Mutating a helical minibinder against a flavodoxin-like protein

The starting design is a 68-residue minibinder of three helices, set against a flavodoxin-like domain-containing protein from Actinomycetes. Every structure described here, and the effect of every mutation, is computed rather than measured.

Target sequence: MSVLVVYESMFGNTKSIAEAVADGLREALTQRGDSVPLTLQEVTEAPEALPDDVTLLVLGGPTHALSMSRESTREDALEKAQDTDPARKATGVREWIAKASVPPHVTVVTFDTKVKKAFVPGSAARSAAKALHGRGIPDVERGETFWVAGTPGPLLDGESERARAWGAGLVEHL

Starting binder sequence: MSREELFEELLEELERFMDRHMNSPEDRELRETLLKVFRKYFSEDLPDGSLEEIREAFEEFMEAVLTF

Co-folded model of the target and the binder:
Amino acid sequence: MSVLVVYESMFGNTKSIAEAVADGLREALTQRGDSVPLTLQEVTEAPEALPDDVTLLVLGGPTHALSMSRESTREDALEKAQDTDPARKATGVREWIAKASVPPHVTVVTFDTKVKKAFVPGSAARSAAKALHGRGIPDVERGETFWVAGTPGPLLDGESERARAWGAGLVEHL
Amino acid sequence: MSREELFEELLEELERFMDRHMNSPEDRELRETLLKVFRKYFSEDLPDGSLEEIREAFEEFMEAVLTF
Repeated sequence: MSVLVVYESMFGNTKSIAEAVADGLREALTQRGDSVPLTLQEVTEAPEALPDDVTLLVLGGPTHALSMSRESTREDALEKAQDTDPARKATGVREWIAKASVPPHVTVVTFDTKVKKAFVPGSAARSAAKALHGRGIPDVERGETFWVAGTPGPLLDGESERARAWGAGLVEHL
Repeated sequence: MSREELFEELLEELERFMDRHMNSPEDRELRETLLKVFRKYFSEDLPDGSLEEIREAFEEFMEAVLTF
């Protein structure tokens, strides 16, 4: 049994959340006396076939146009970040879900980052969960939204701590 | 420029954004949702303010739609 955390990030906000989630999980596993390994990977480097021992997948990305990113939204984001990495433009959570081989016994929990505006709907985490269900994966839970102040951030105060606490709670799936 | 003329200009900007980023058949419901929110925020619940303040609110709205 192992945990895989996969994230998409362009300005580092979602990366910081994924790191905090991983830290919370690791801390909780240590407190339980569990030696469950956890791997944290950016979506551009994540395996298409999950390792056989993965039992929990935590998957997250930024909310773009009410949903998961697309090449066109990533192109615009990366231009603002002055980032020329073609892999980041080409591949996000949406493309990874379309290609990934996720065994049916794996529990998947999604999360996202989003700018906090009262009237703006949408969620990459919800869209990702829907896409995973569309792939026939039976055990998918839409998890949490973590808030950023704007483009390019920063995270709102307390969000790293909230992400660590949320991550610690995910041990209930193990 | 009138407030109505500004609204039409902002709607055109939103439509260009949706045409670029939300142009698949699967995006139909998301486009409808975004249009409803835009109309509610910029037409039905119009913020008080100058034309410049309304434009700044729209820029913040669009930044919130595209989280980095």

The binder rests mainly on target loops. Its Phe17, Met22, Leu30 and Leu34 gather around target Ala65 and Leu66, while its second and third helices cover the target's Lys117 to Pro121 loop. Binder Arg20 and His21 make polar contacts with the target helix bearing Ser72, Glu75 and Asp76, and the binder ends in a short tail, Thr67 and Phe68. Each candidate is made from, and compared with, the working design, meaning the best so far.

The first candidate changes binder Ala64 to Pro, and predicted binding is unchanged. Proline lies against target Val115, Lys117 and Val120, as alanine does. It usually disrupts helices, but may be tolerated this close to the end of the third. Alanine stays.

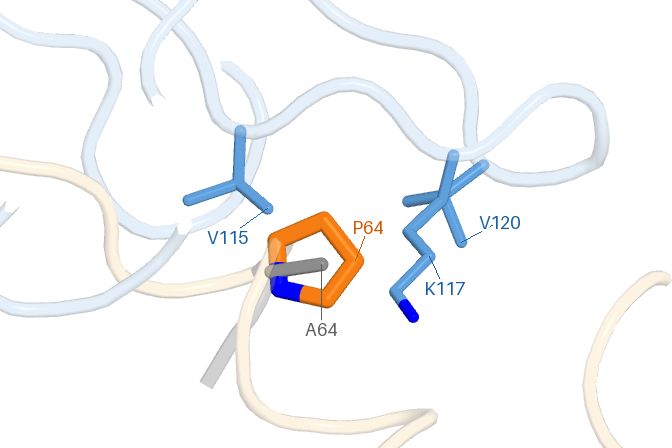
Binder Ala64 to Pro beside target Val115, Lys117 and Val120, with the old side chain gray, the new one orange and target residues blue. These views use one predicted model apiece and draw its polar contacts as dashes; the text goes by what most predictions agree on, which may be fewer bonds.

Mutating binder Glu63 to Arg, in the same helix, leaves predicted binding about the same. Glutamate only grazes target Val115 and Thr151. The arginine forms a hydrogen bond to Thr151, but through its backbone, so the reversed charge finds no evident partner. The mutation is not kept.

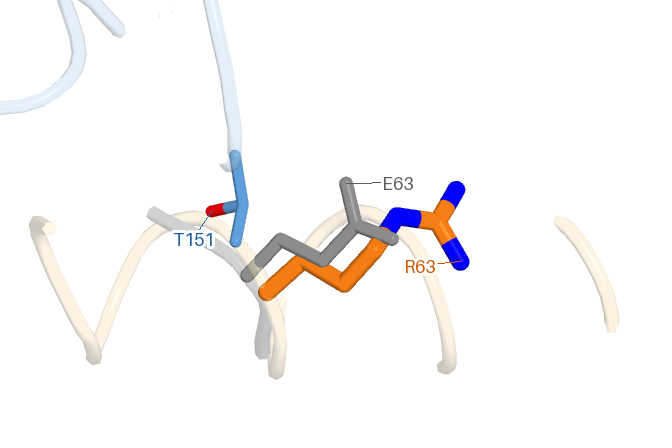
Binder Glu63 to Arg, with target Thr151.

With Phe17 to Ile and Arg20 to Asn together in the first helix, the binder is predicted to bind worse. Phe17 ordinarily covers target Ala65, and Arg20 forms salt bridges with target Glu75 and Asp76, which a short, neutral asparagine cannot do. The candidate has no reliable modelled position, however, and either mutation could be responsible.

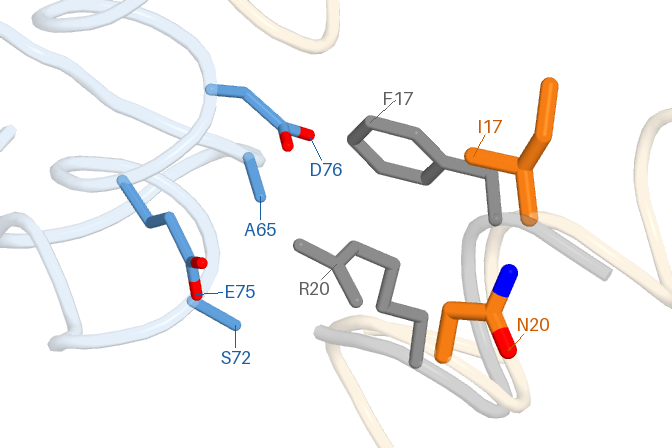
Binder Phe17 to Ile and Arg20 to Asn, with target Ala65, Ser72, Glu75 and Asp76.

At the binder's tail, Phe68 to Met makes no real difference to predicted binding. Methionine keeps the ring's contacts with target Phe11, Ala77 and Thr151 and trades Lys80 for His64. One hydrophobic side chain seems to substitute for another, and the working design stands.

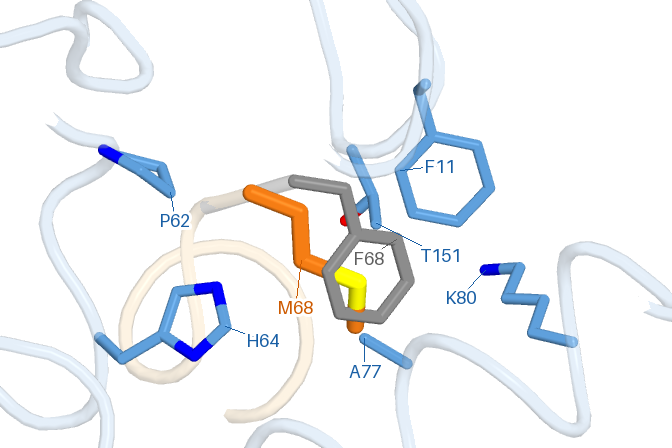
Binder Phe68 to Met, with target Phe11, His64, Ala77, Lys80 and Thr151.

Binder Phe61 to Leu is computed to be neutral. Phenylalanine reaches from the third helix to target Val120, which the smaller leucine hardly meets, so this contact probably contributes little. Phe61 remains.

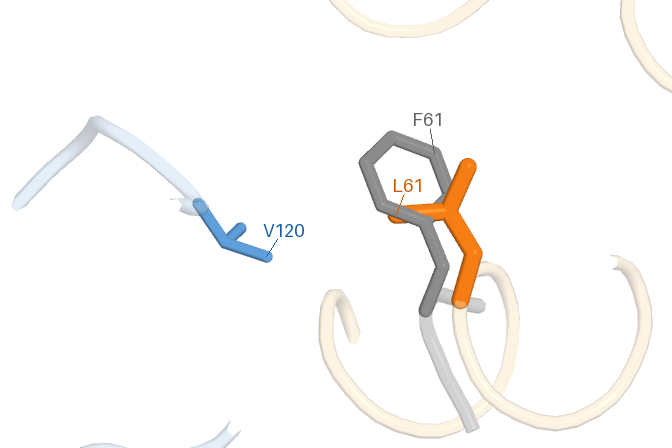
Binder Phe61 to Leu, with target Val120.

When binder Phe68 goes to Leu, predicted binding is again unchanged. The side chain nevertheless moves, leaving target Phe11, Ala77 and Lys80 for a site lined by Pro62, Thr63, Thr113, Lys114, Val115 and Val148. The tail evidently has alternative resting places, but leucine gains nothing by the move and is set aside.

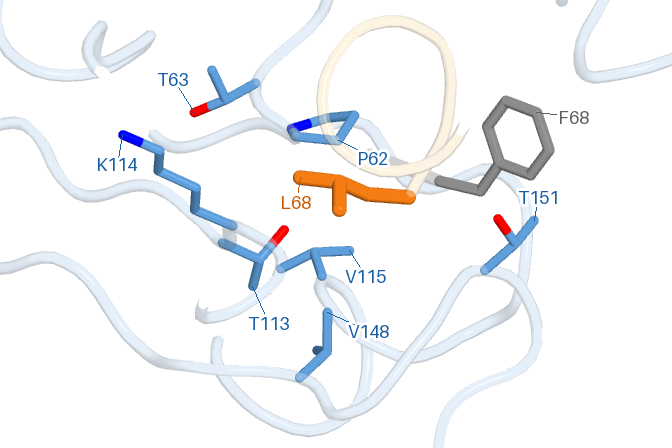
Binder Phe68 to Leu, with target Pro62, Thr63, Thr113, Lys114, Val115 and Val148.

The next candidate pairs binder Arg20 to Lys with Leu30 to Ile, and predicted binding is reduced. Lysine retains the charge that suits target Glu75 and Asp76, but has less reach and fewer hydrogen-bond donors. Isoleucine branches nearer the backbone and may fit target Leu66 less well than Leu30 does. With no dependable model of the complex, neither explanation can be singled out.

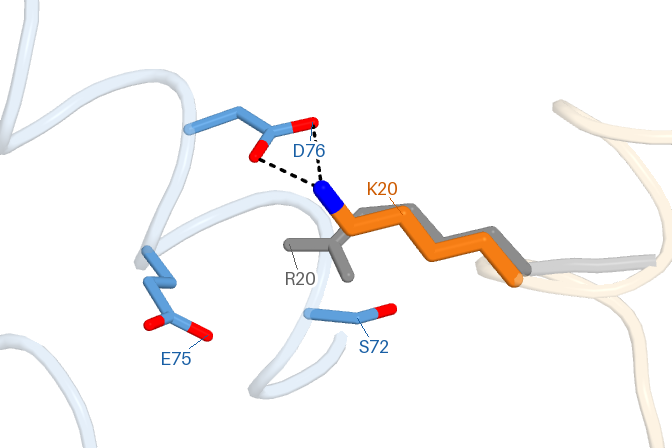
Binder Arg20 to Lys, with target Ser72, Glu75 and Asp76.

Binder Arg20 to His combined with Ser24 to Asp is predicted to bind about as well as the working design. Histidine holds on to target Ser72 but gives up the salt bridges to Glu75 and Asp76. In the loop after the first helix, aspartate turns a marginal contact with target Arg70 into a salt bridge. The changes may offset each other, or both may matter little, and neither is adopted.

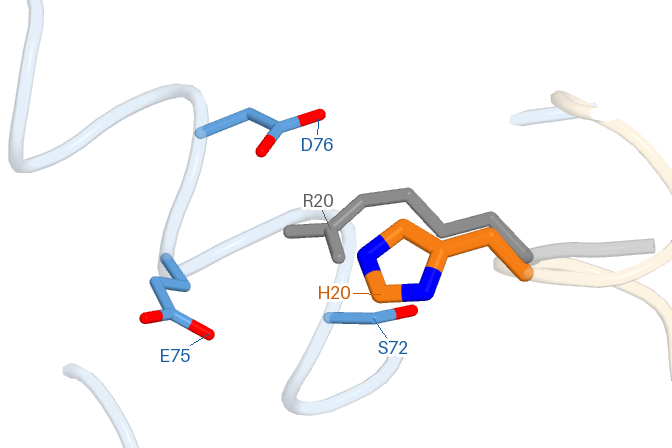
Binder Arg20 to His, with target Ser72, Glu75 and Asp76.

Changing binder Glu60 to Asp and Ala64 to Arg is computed to be unfavorable. Aspartate shortens the side chain that pairs with target Lys117, while arginine brings bulk and positive charge to the spot where alanine meets Val115, Val120 and that same lysine. Either could do harm, and the candidate's placement is too uncertain to tell.

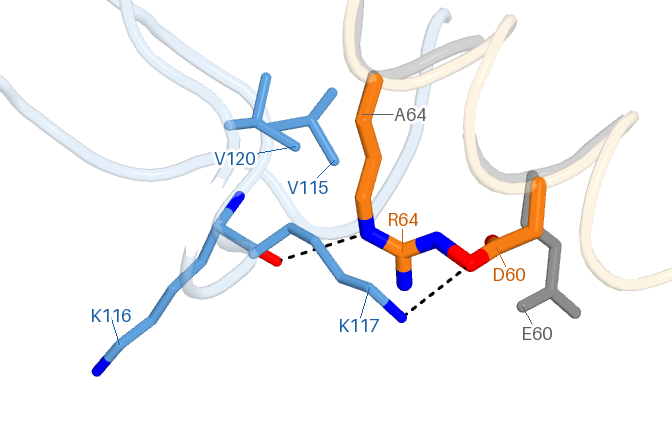
Binder Glu60 to Asp and Ala64 to Arg, with target Val115, Lys116, Lys117 and Val120.

A candidate carrying binder Asp45 to Leu and Phe68 to Gln is predicted to bind better. Position 45, in the second helix, has no lasting target contact with either residue. Glutamine leaves the phenylalanine's site for target Thr63, Lys114, Val115 and Val148, much as leucine did, and the backbone of binder Leu66 gains a hydrogen bond to target Ala65. A polar group may suit this site, though an indirect effect of Leu45 cannot be excluded. Both mutations enter the working design.

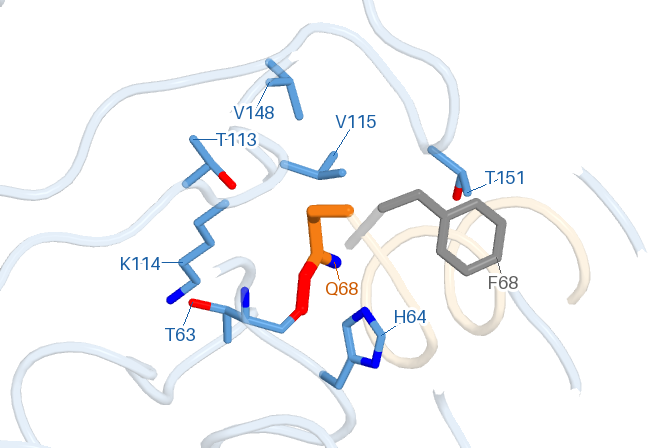
Binder Phe68 to Gln, with target Thr63, His64, Thr113, Lys114, Val115 and Val148.

With binder His21 to Ser and Leu34 to Glu, predicted binding is greatly reduced. His21 hydrogen-bonds to target Ser72 and Asp76 and leans on Thr73, a span serine is unlikely to cover. Glutamate puts a charge where Leu34 meets the hydrophobic target Leu66. No trustworthy arrangement emerges, so the loss cannot be divided between them, and both are rejected.

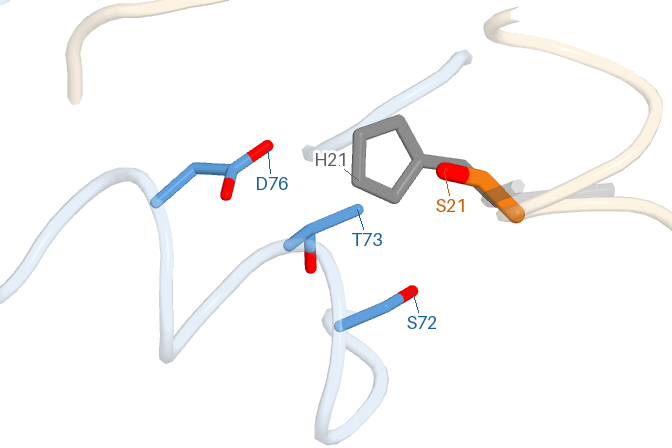
Binder His21 to Ser, laid onto the earlier design's pose, with target Ser72, Thr73 and Asp76.

Binder Thr67 to Gly improves predicted binding. The threonine's packing against target His64 and Ala77 disappears, while the backbone hydrogen bond to Thr151 survives. Binder Gln68 gains a backbone hydrogen bond to target His64, and binder Leu66 now touches target Asp76, although some bonds elsewhere lapse. Glycine's flexibility may let the tail settle more comfortably, and it is carried forward.

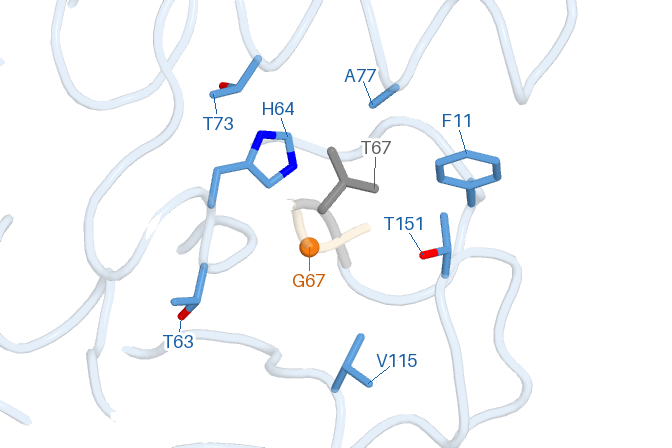
Binder Thr67 to Gly, with target Phe11, Thr63, His64, Ala77 and Thr151.

In the second helix, binder Leu30 to Thr is predicted to bind worse. Threonine still touches target Leu66, but it is smaller and more polar, and presumably covers that side chain less well. Contacts from the end of the third helix to target Thr73, Asp76 and Val115 also drop away. Leucine is retained.

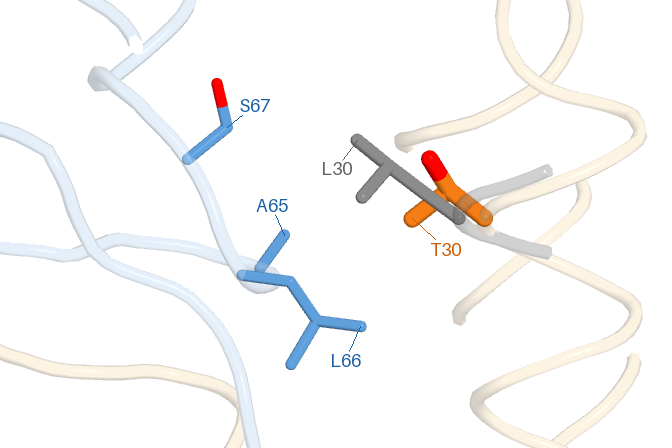
Binder Leu30 to Thr, with target Ala65, Leu66 and Ser67.

Binder Gln68 to Asp is computed to be favorable. In the working design, glutamine hydrogen-bonds to target Thr113 and lies against Val115, Val148 and Thr151. Aspartate keeps these partners and adds a hydrogen bond to Asn13, suggesting that a short carboxylate fits the site's donors well. Nearby, binder Glu63 gains a salt bridge to target Lys117, while binder Tyr41 shifts from target Phe119 to Ala118. Asp68 joins the working design.

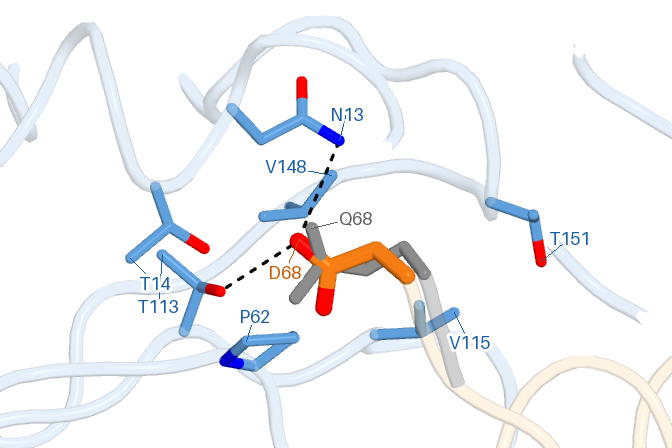
Binder Gln68 to Asp, with target Asn13, Thr14, Thr113, Val115, Val148 and Thr151.

Making binder Phe17 to Tyr along with Asp68 to Gln reduces predicted binding. Tyrosine sits on target Ala65 just as phenylalanine does, whereas glutamine loses target Asn13 and Val115. Undoing the previous mutation could account for the result, so the tyrosine's own effect is unclear. Neither is kept.

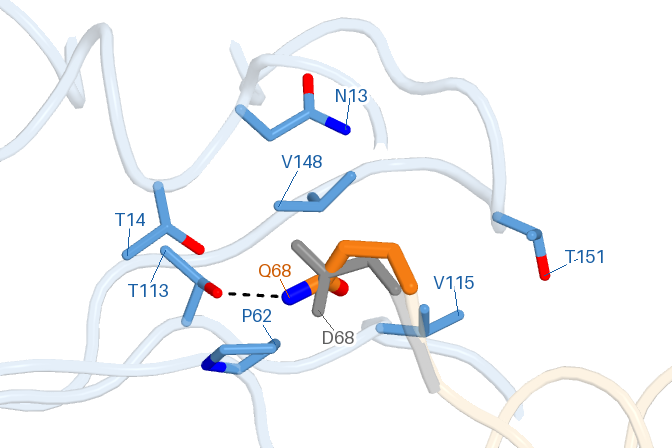
Binder Asp68 to Gln, with target Asn13, Thr14, Thr113, Val115, Val148 and Thr151.

Binder Tyr41 to Met, in the second helix, is computed to be unfavorable. Both residues contact target Ala118, so the local packing offers no explanation. More distant hydrogen bonds, from binder Ser24 to target Arg70 and from the binder Asp68 side chain to target Thr113, are lost, perhaps because the binder sits slightly differently without the rigid ring. Tyrosine stays.

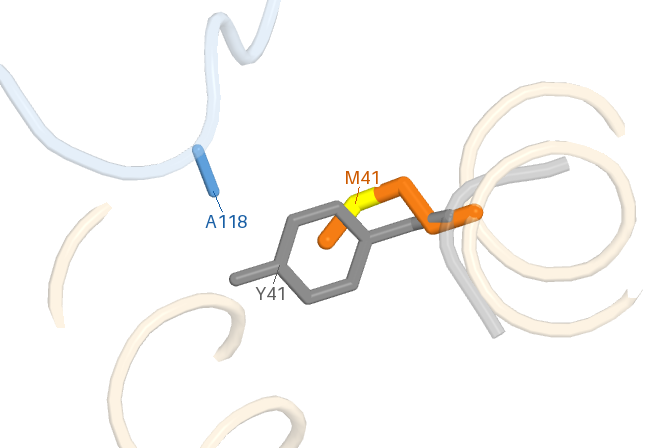
Binder Tyr41 to Met, with target Ala118.

The best design therefore carries Asp45 to Leu, Thr67 to Gly and Phe68 to Asp. It is predicted to bind far better than the starting design, and its interface is modelled with confidence.

Final binder sequence: MSREELFEELLEELERFMDRHMNSPEDRELRETLLKVFRKYFSELLPDGSLEEIREAFEEFMEAVLGD

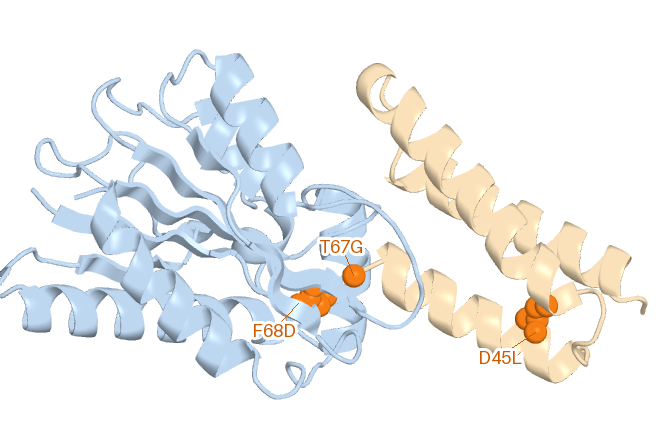
The final complex, with the target pale blue, the binder pale orange and side chains that differ from the start as orange spheres.

For this target, the predictions favor a binder ending in a flexible glycine at position 67 and an aspartate at 68 that reaches target Asn13 and Thr113. They also favor leucine at binder position 30 against target Leu66, and tyrosine over methionine at 41. Binder Phe17 and Leu34 complete the hydrophobic cover over target Ala65 and Leu66, His21 and Arg20 supply polar partners for target Ser72, Glu75 and Asp76, and a compact residue at 64 fits beside target Val120, though the evidence for these comes largely from paired mutations. Binder positions 61 and 63 appear more forgiving. The changes to avoid are smaller or polar residues around target Leu66 and, less certainly, shortening His21 or placing a bulky positive side chain next to target Lys117.